Designing a minibinder for a bacterial ASCH domain-containing protein

Let us begin with a phenylalanine. It sits in a loop of our target, a bacterial ASCH domain-containing protein, and several side chains of a 63-residue minibinder gather around its ring.

Here is the target: MLALSIVSPHGSNIASGKKTLEVRSWRPESLPIRDLLIVENSHFLSADNPVDPDGWAVAIVDVEEIHEWQPSEVKAACSNGWEPGYLAWCLSNVRPITNNTPTFNNVAVPAKRKLYDVELLQISQLGFG

And here is the starting binder: QVLSFEEMRERLRRDFGIPSSVIDEDSFGGPLVTLEEVRRYARDYLRARGQAAEFERLARAAQ

Co-folded model of the target and the binder:
């Protein structure tokens, strides 16, 4: 299953429907992307530290369209502002993952850079809302 | 204050010695970052390298 990681609170904003656009400077190899796992984590990644083992799954989405990010789309991206040169990934068919109680079952899902694969066994332990 | 991604890279290089080539925009949630996010990135980077004390020293100097 393909996954994309993002730092808090942007994954929660996707799951709630507040953030309907993901902003990146790059494109996937092909569209559509179906059943993209959104992984949230609390630490920034870098080329020297490319994996955060303490991520968690927050939603499954589809990406059927990507276009140049527009100034009118700042709120939809939950962004601090706007700058040219970025792409808006249109998030659709948002399926929040709802097994987030304070005392239970935050299954760790590694956060990695770009698009990456996650093992189906880890995914089968997640609830769907 | 809000910075462009390139301004963030320069702040990380200048104030924390973090090479611009290792900085990854993919997990910031967007291209526009706050000064608090810059400081948090530097903390996470330097702590992951075992340099937590270096982060604290550099963060004080950058005020």
């Amino acid at each position: 299953m393909l996954a994309l990681s993002i730092v808090s609170p942007h994954g929660s904003n996707i799951a709630s429907g507040k953030k309907t656009l993901e902003v990146r400077s790059w494109r996937p190899e092909s569209l559509p992307i179906r059943d993209l796992l959104i992984v949230e984590n609390s630490h920034f990644l870098s080329a020297d530290n490319p994996v955060d083992p303490d991520g968690w799954a927050v939603a499954i989405v589809d990406v059927e369209e990507i276009h140049e990010w527009q100034p009118s789309e700042v709120k939809a991206a939950c962004s601090n502002g706007w700058e040219p040169g970025y792409l808006a990934w249109c998030l659709s068919n948002v399926r929040p993952i709802t097994n987030n109680t304070p005392t239970f079952n935050n299954v760790a899902v590694p956060a990695k850079r770009k698009l990456y694969d996650v093992e189906l066994l880890q995914i089968s332990q997640l609830g769907f809302g | 204050q809000v910075l462009s991604f390139e301004e963030m890279r320069e702040r990380l290089r200048r104030d924390f010695g973090i090479p611009s080539s290792v900085i990854d925009e993919d997990s910031f949630g967007g291209p526009l970052v706050t000064l608090e996010e810059v400081r948090r990135y530097a903390r996470d980077y330097l702590r992951a390298r075992g340099q937590a004390a270096e982060f604290e020293r550099l963060a004080r100097a950058a005020q």

That phenylalanine is target F44, and the binder meets it with both a long loop and its second helix. Every structure here is predicted, and every verdict on binding is computed from those structures, not measured. We build each candidate from the baseline, the best design so far, and compare the two.

1. We start with F28->Y in the binder's loop, and the candidate is predicted to bind worse. Binder F28 rests against target F44, whereas the tyrosine version cannot be placed reliably on the target. The only addition is a hydroxyl, so perhaps this spot has no room or partner for a polar tip.

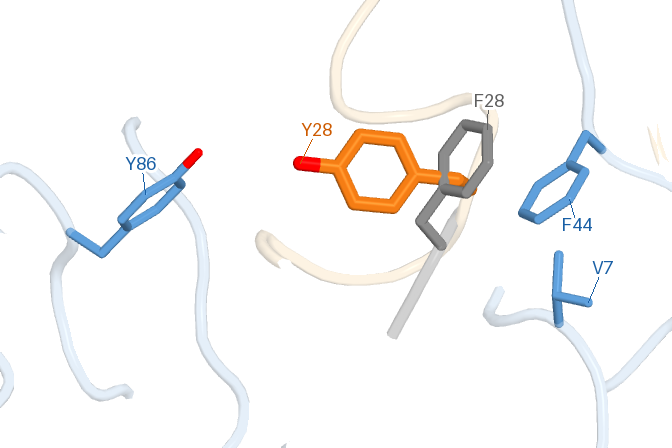
F28->Y near target V7, F44 and Y86, with the old side chain in gray, the new one in orange and target residues in blue. Only one of the repeated predictions is pictured each time, with dashes for its possible hydrogen bonds; the description keeps to bonds found in a majority of the models.

2. Further along the loop, P31->L is computed to be unfavorable. The proline nestles against target V23, W69 and Y86; with leucine, the binding arrangement becomes uncertain. Both residues are nonpolar, which suggests that proline's compact shape or its restraint on the backbone matters here.

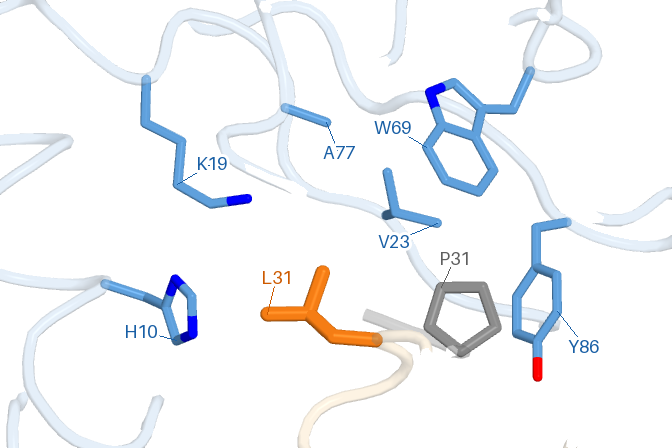
P31->L with target V23, W69 and Y86.

3. Next door, L32->F gives what is expected to be a weaker binder. The leucine lies against target N80, G81 and W82, and its backbone hydrogen-bonds to N80. No dependable complex emerges with phenylalanine, possibly because the ring is too bulky for this target loop.

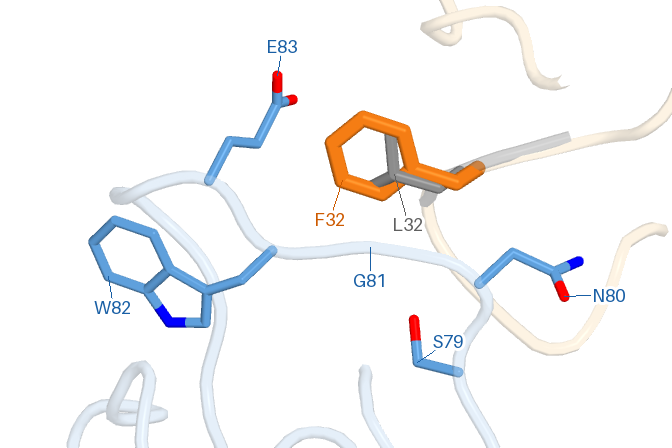
L32->F beside target N80, G81 and W82.

4. At the same position we try L32->S, and this candidate is predicted to bind far better. Serine keeps the backbone hydrogen bond and the contacts with target N80 and G81, while letting go of W82. Binder P31 trades its contact with target V23 for a backbone hydrogen bond to target S79, and binder F5 now meets target Y86. A small side chain may let the loops settle together. This becomes the baseline.

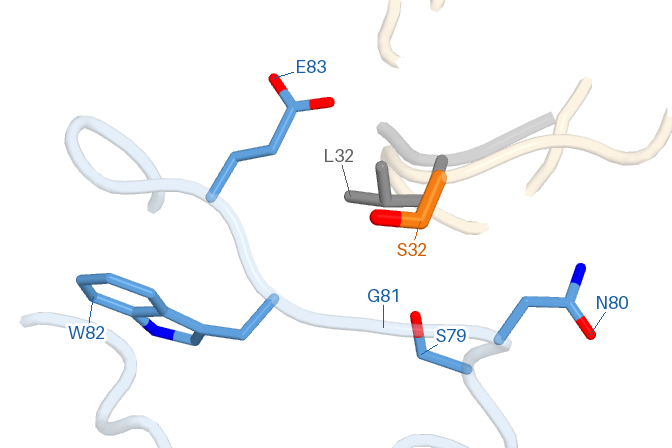
L32->S beside the target loop from S79 to E83.

5. Now consider D26->E, also in the loop, which is computed to be unfavorable. The aspartate forms salt bridges with target R24 and K114 and a hydrogen bond with W26, and glutamate preserves all of them. Neighboring binder S27, however, switches its hydrogen bonding from the backbone of target L45 to that of V7, and binder D44 leaves target F44. The extra length may nudge the loop out of position.

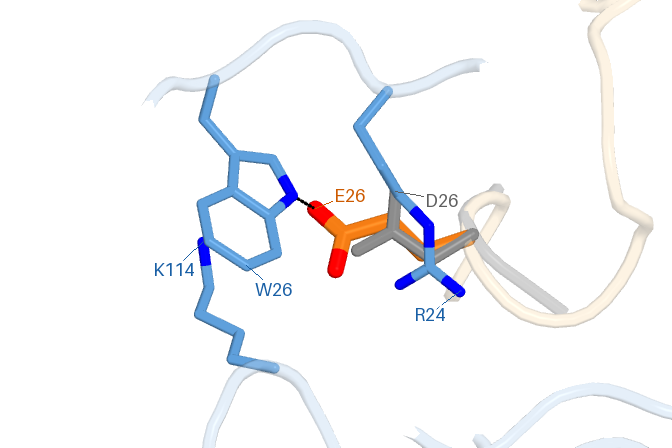
D26->E with target R24, W26 and K114.

6. With S27->V, the design is expected to be a much weaker binder. This loop serine hydrogen-bonds to the backbone of target L45. Valine touches target F44 and L45 but has no hydroxyl to offer, and binder D26 loses its salt bridge to target R24 and its hold on W26. The position seems to call for a polar group.

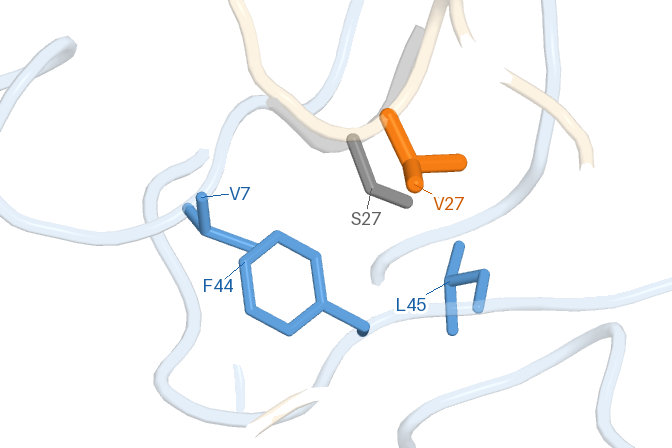
S27->V near target V7, F44 and L45.

7. This candidate combines D26->Q, F28->V and S32->E in the loop, and it is predicted to bind far worse. We remove the charge that pairs with target R24 and K114, shrink the side chain against F44, and put a longer, charged one beside N80. The resulting complex is too uncertain to interpret, and we cannot assign blame to any single substitution.

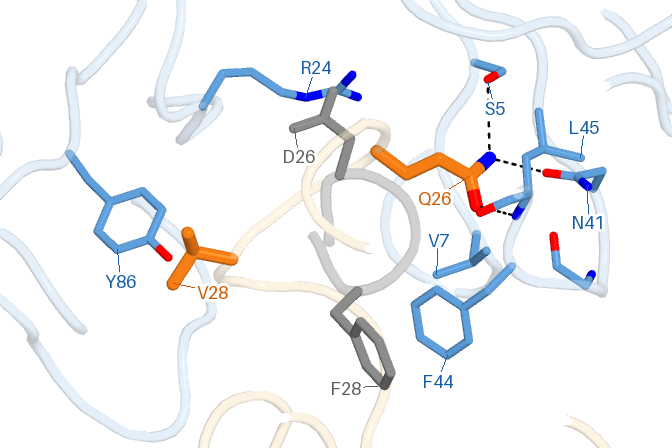
D26->Q and F28->V, with target residues including R24 and F44.

8. Moving to the second helix, E37->T is computed to be strongly unfavorable. The glutamate only grazes target H10, F44 and N80, while threonine makes real contact with F44. Elsewhere, binder G29 loses its backbone hydrogen bond to target K19, and binder D44 parts from target F44. These changes do not readily explain so large an effect.

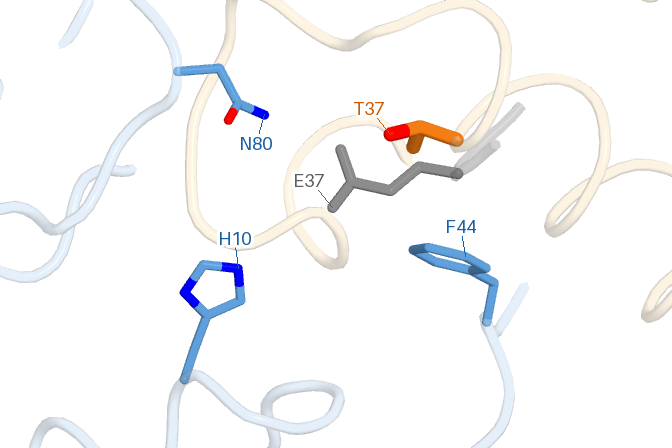
E37->T with target H10, F44 and N80.

9. Back in the loop, G29->S is predicted to bind about equally well. Glycine offers a backbone hydrogen bond to target K19; serine hydrogen-bonds to target K19 and E22 and touches I6 and H10. Meanwhile, binder F5 and P31 lose backbone hydrogen bonds to target E83 and S79, so gains and losses may cancel. The baseline keeps its glycine.

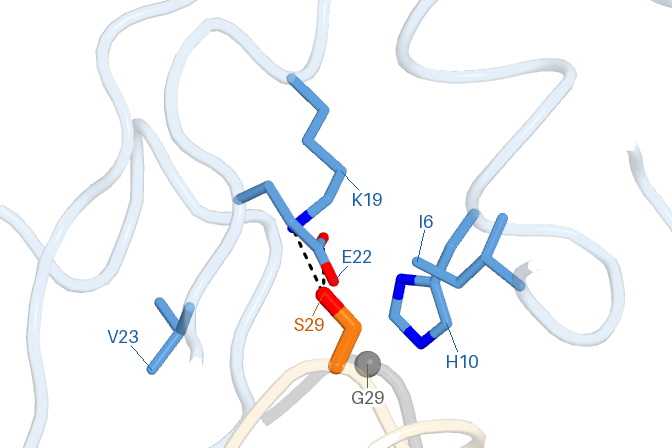
G29->S among target I6, H10, K19 and E22.

10. Here S32->T in the loop joins R40->H and Y45->F in the second helix, and the result is expected to be a far weaker binder. In the baseline, binder S32 meets target N80 and G81, binder R40 lies against target F44 and bonds to the S42 backbone, and binder Y45 hydrogen-bonds to target D48. Any of these could suffer, but without a trustworthy arrangement or separate variants we cannot say which.

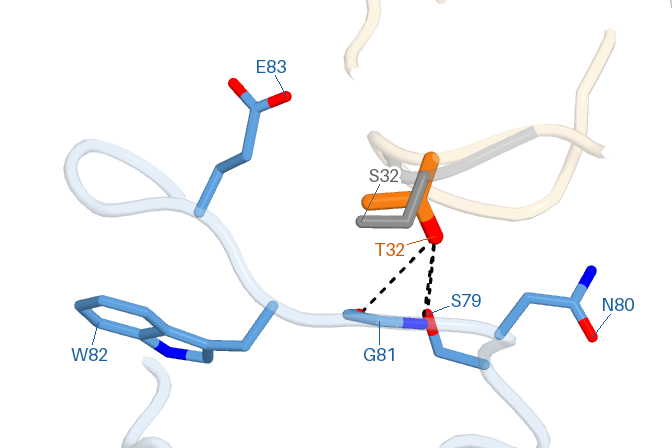
S32->T beside target N80, G81 and W82.

11. We return to helix position 37 with E37->Y, which is predicted to bind far worse. Glutamate's contacts are marginal, yet with tyrosine the binder finds no convincing placement. Since both a small and a large replacement fare poorly, the negative charge may matter, perhaps by supporting the binder's own structure.

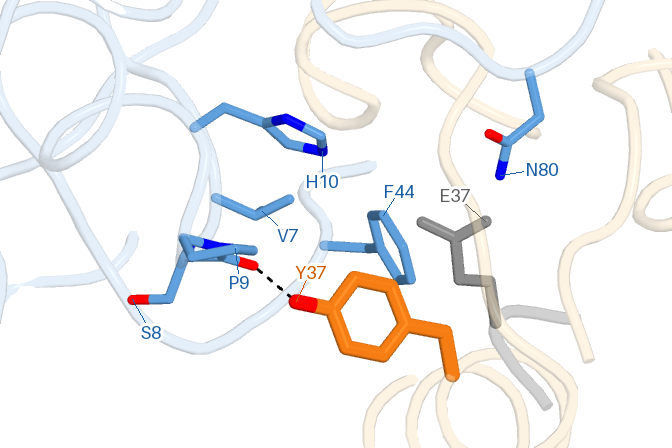
E37->Y near target H10, F44 and N80.

12. One helical turn along, Y41->R is computed to be highly unfavorable. The tyrosine leans on target F44 and hydrogen-bonds to the backbone of L45. Arginine leaves the complex poorly defined; a flexible, charged chain is plausibly a poor stand-in for that ring and hydroxyl.

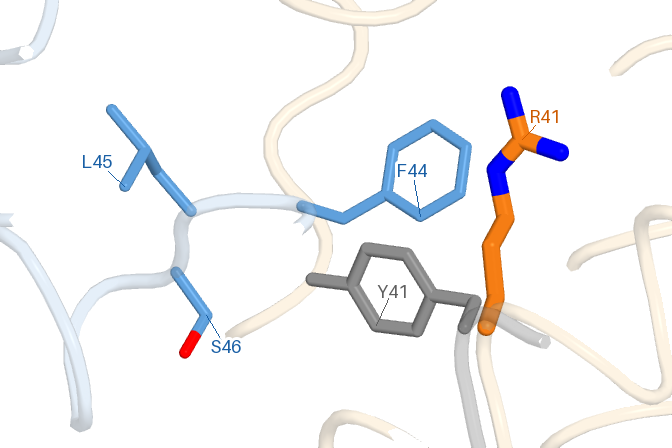
Y41->R with target F44, L45 and S46.

13. Over in the first helix, F5->S yields what is expected to be a stronger binder. The backbone hydrogen bond to target E83 stays, and nonpolar contact with target Y86 gives way to a hydrogen bond. Binder S32 also gains a bond to the target G81 backbone, although binder G29 and P31 lose their bonds to target K19 and S79. A small polar residue apparently suits this spot, and we carry it into the baseline.

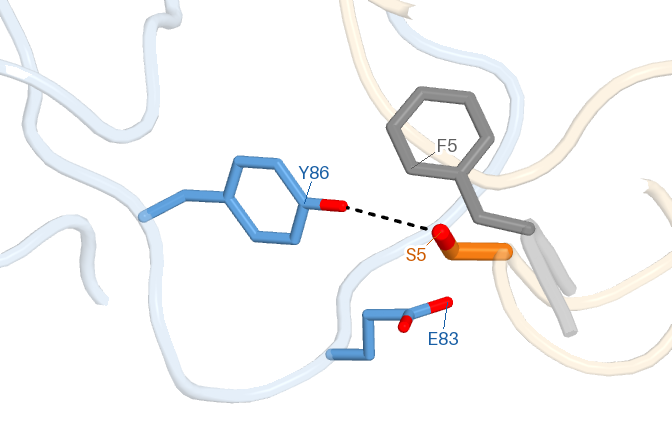
F5->S beside target E83 and Y86.

14. What about Y41->I in the second helix? It is predicted to bind much worse. Isoleucine still reaches target F44, but the hydrogen bond to the L45 backbone disappears, and binder E25 loses contact with target Y86. Taken with the arginine result, this suggests that tyrosine's particular pairing of ring and hydroxyl is valuable.

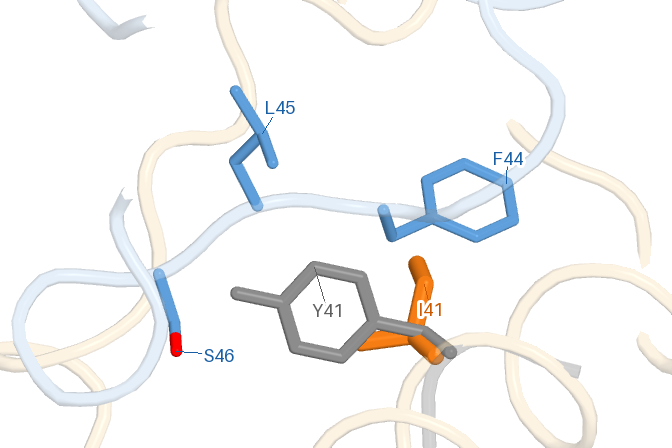
Y41->I with target F44, L45 and S46.

15. The loop substitutions V22->A, E25->L and S27->N are together computed to be unfavorable. Alanine keeps the backbone pairing with target A47 but no longer reaches D48, and leucine gives up the hydrogen bond to target Y86. Asparagine makes new hydrogen bonds to target S5, N41 and the V7 backbone in place of serine's bond to L45. New bonds are no guarantee of improvement, though we cannot separate the individual effects.

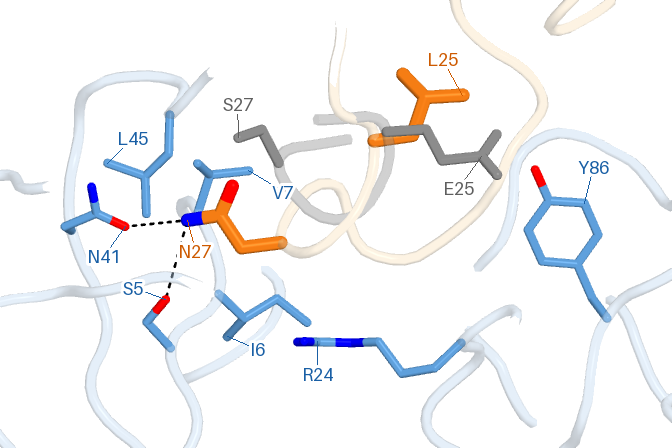
S27->N and E25->L with target S5, V7, N41, L45 and Y86.

16. With V22->W in the loop, we have a candidate expected to be a much weaker binder. Tryptophan touches target D48, as valine does, but the backbone pairing with A47 is gone. Binder D24 and E25 also lose close contact with target R113 and Y86, respectively, so the large ring may displace this stretch of loop.

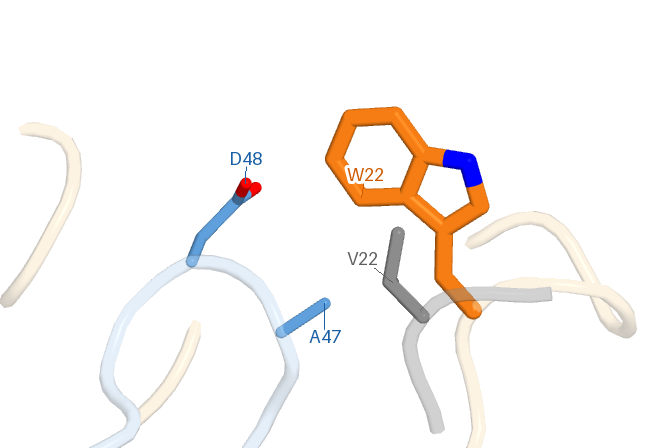
V22->W beside target A47 and D48.

17. Now we combine S21->A, S27->D and G29->S in the loop, and the candidate is predicted to bind better. Position 21 goes from brushing target A47 to having no consistent contact. Binder D27 replaces serine's hydrogen bond to target L45 with a salt bridge to target R113, while binder S29, where glycine made only faint contacts, touches target H10 and hydrogen-bonds to E22. Binder V22 loses its backbone pairing with target A47, so that bond seems dispensable. The new charge pair is an attractive explanation, especially as G29->S alone is neutral on an earlier baseline, but no variant isolates it. All three substitutions enter the baseline.

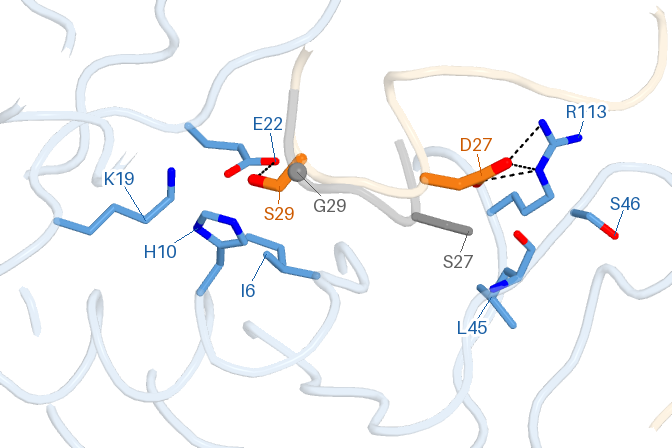
S27->D and G29->S with target H10, E22, L45 and R113.

18. Just ahead of the first helix, S4->P is computed to be roughly neutral. Serine and proline alike only skim target E83, which fits a position with little role at the interface. We keep the serine.

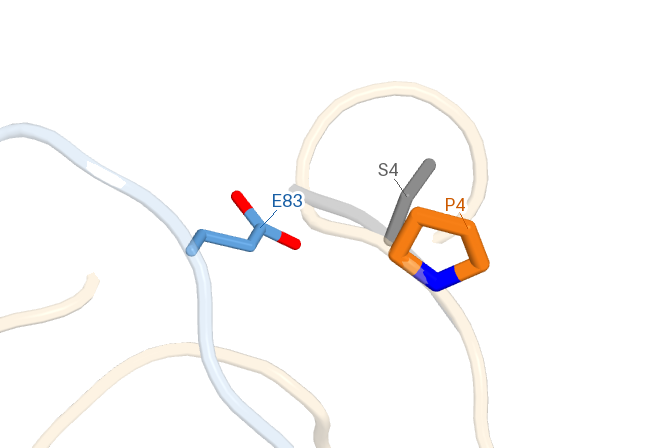
S4->P near target E83.

Our best design is therefore candidate 17, carrying F5->S, S21->A, S27->D, G29->S and L32->S. It is predicted to bind far better than the starting design, and its interface is modelled with confidence.

Here is its sequence: QVLSSEEMRERLRRDFGIPSAVIDEDDFSGPSVTLEEVRRYARDYLRARGQAAEFERLARAAQ

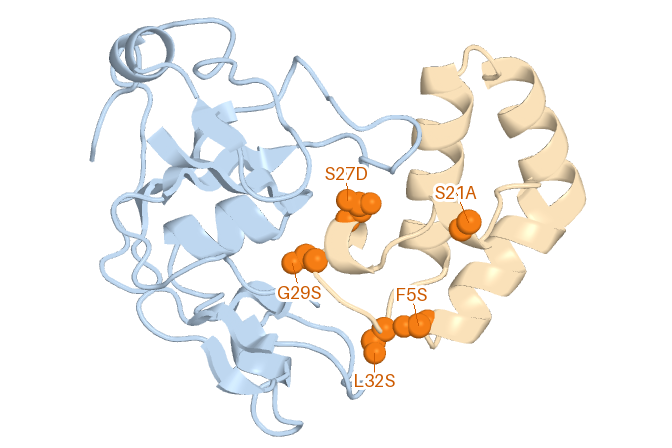
The whole final complex, with the target in pale blue, the binder in pale orange and side chains that differ from the start as orange spheres.

So what does this target want? Around target F44, the predictions favor keeping the binder's aromatic F28 and Y41, with binder R40 and D44 completing the enclosure. Nearby, binder Y45 and R49 give target D48 a hydrogen bond and a salt bridge. They also favor keeping binder P31 against target W69 and Y86, and binder E37 despite its sparse contacts.

Elsewhere, the predictions favor small polar side chains: serine at binder position 32 against target N80 and G81, and serine at position 5 near target E83. The best loop is acidic, with binder D26 beside target R24 and binder D24 and D27 paired with target R113, although the gain from binder D27 appears only together with A21 and S29.

They discourage extra bulk at binder positions 22, 31 and 32, a longer acid at 26, valine at 27 and an added hydroxyl at 28. In these models, the best fit keeps the aromatic contacts around the target's phenylalanine and meets the neighboring loops with short, polar side chains.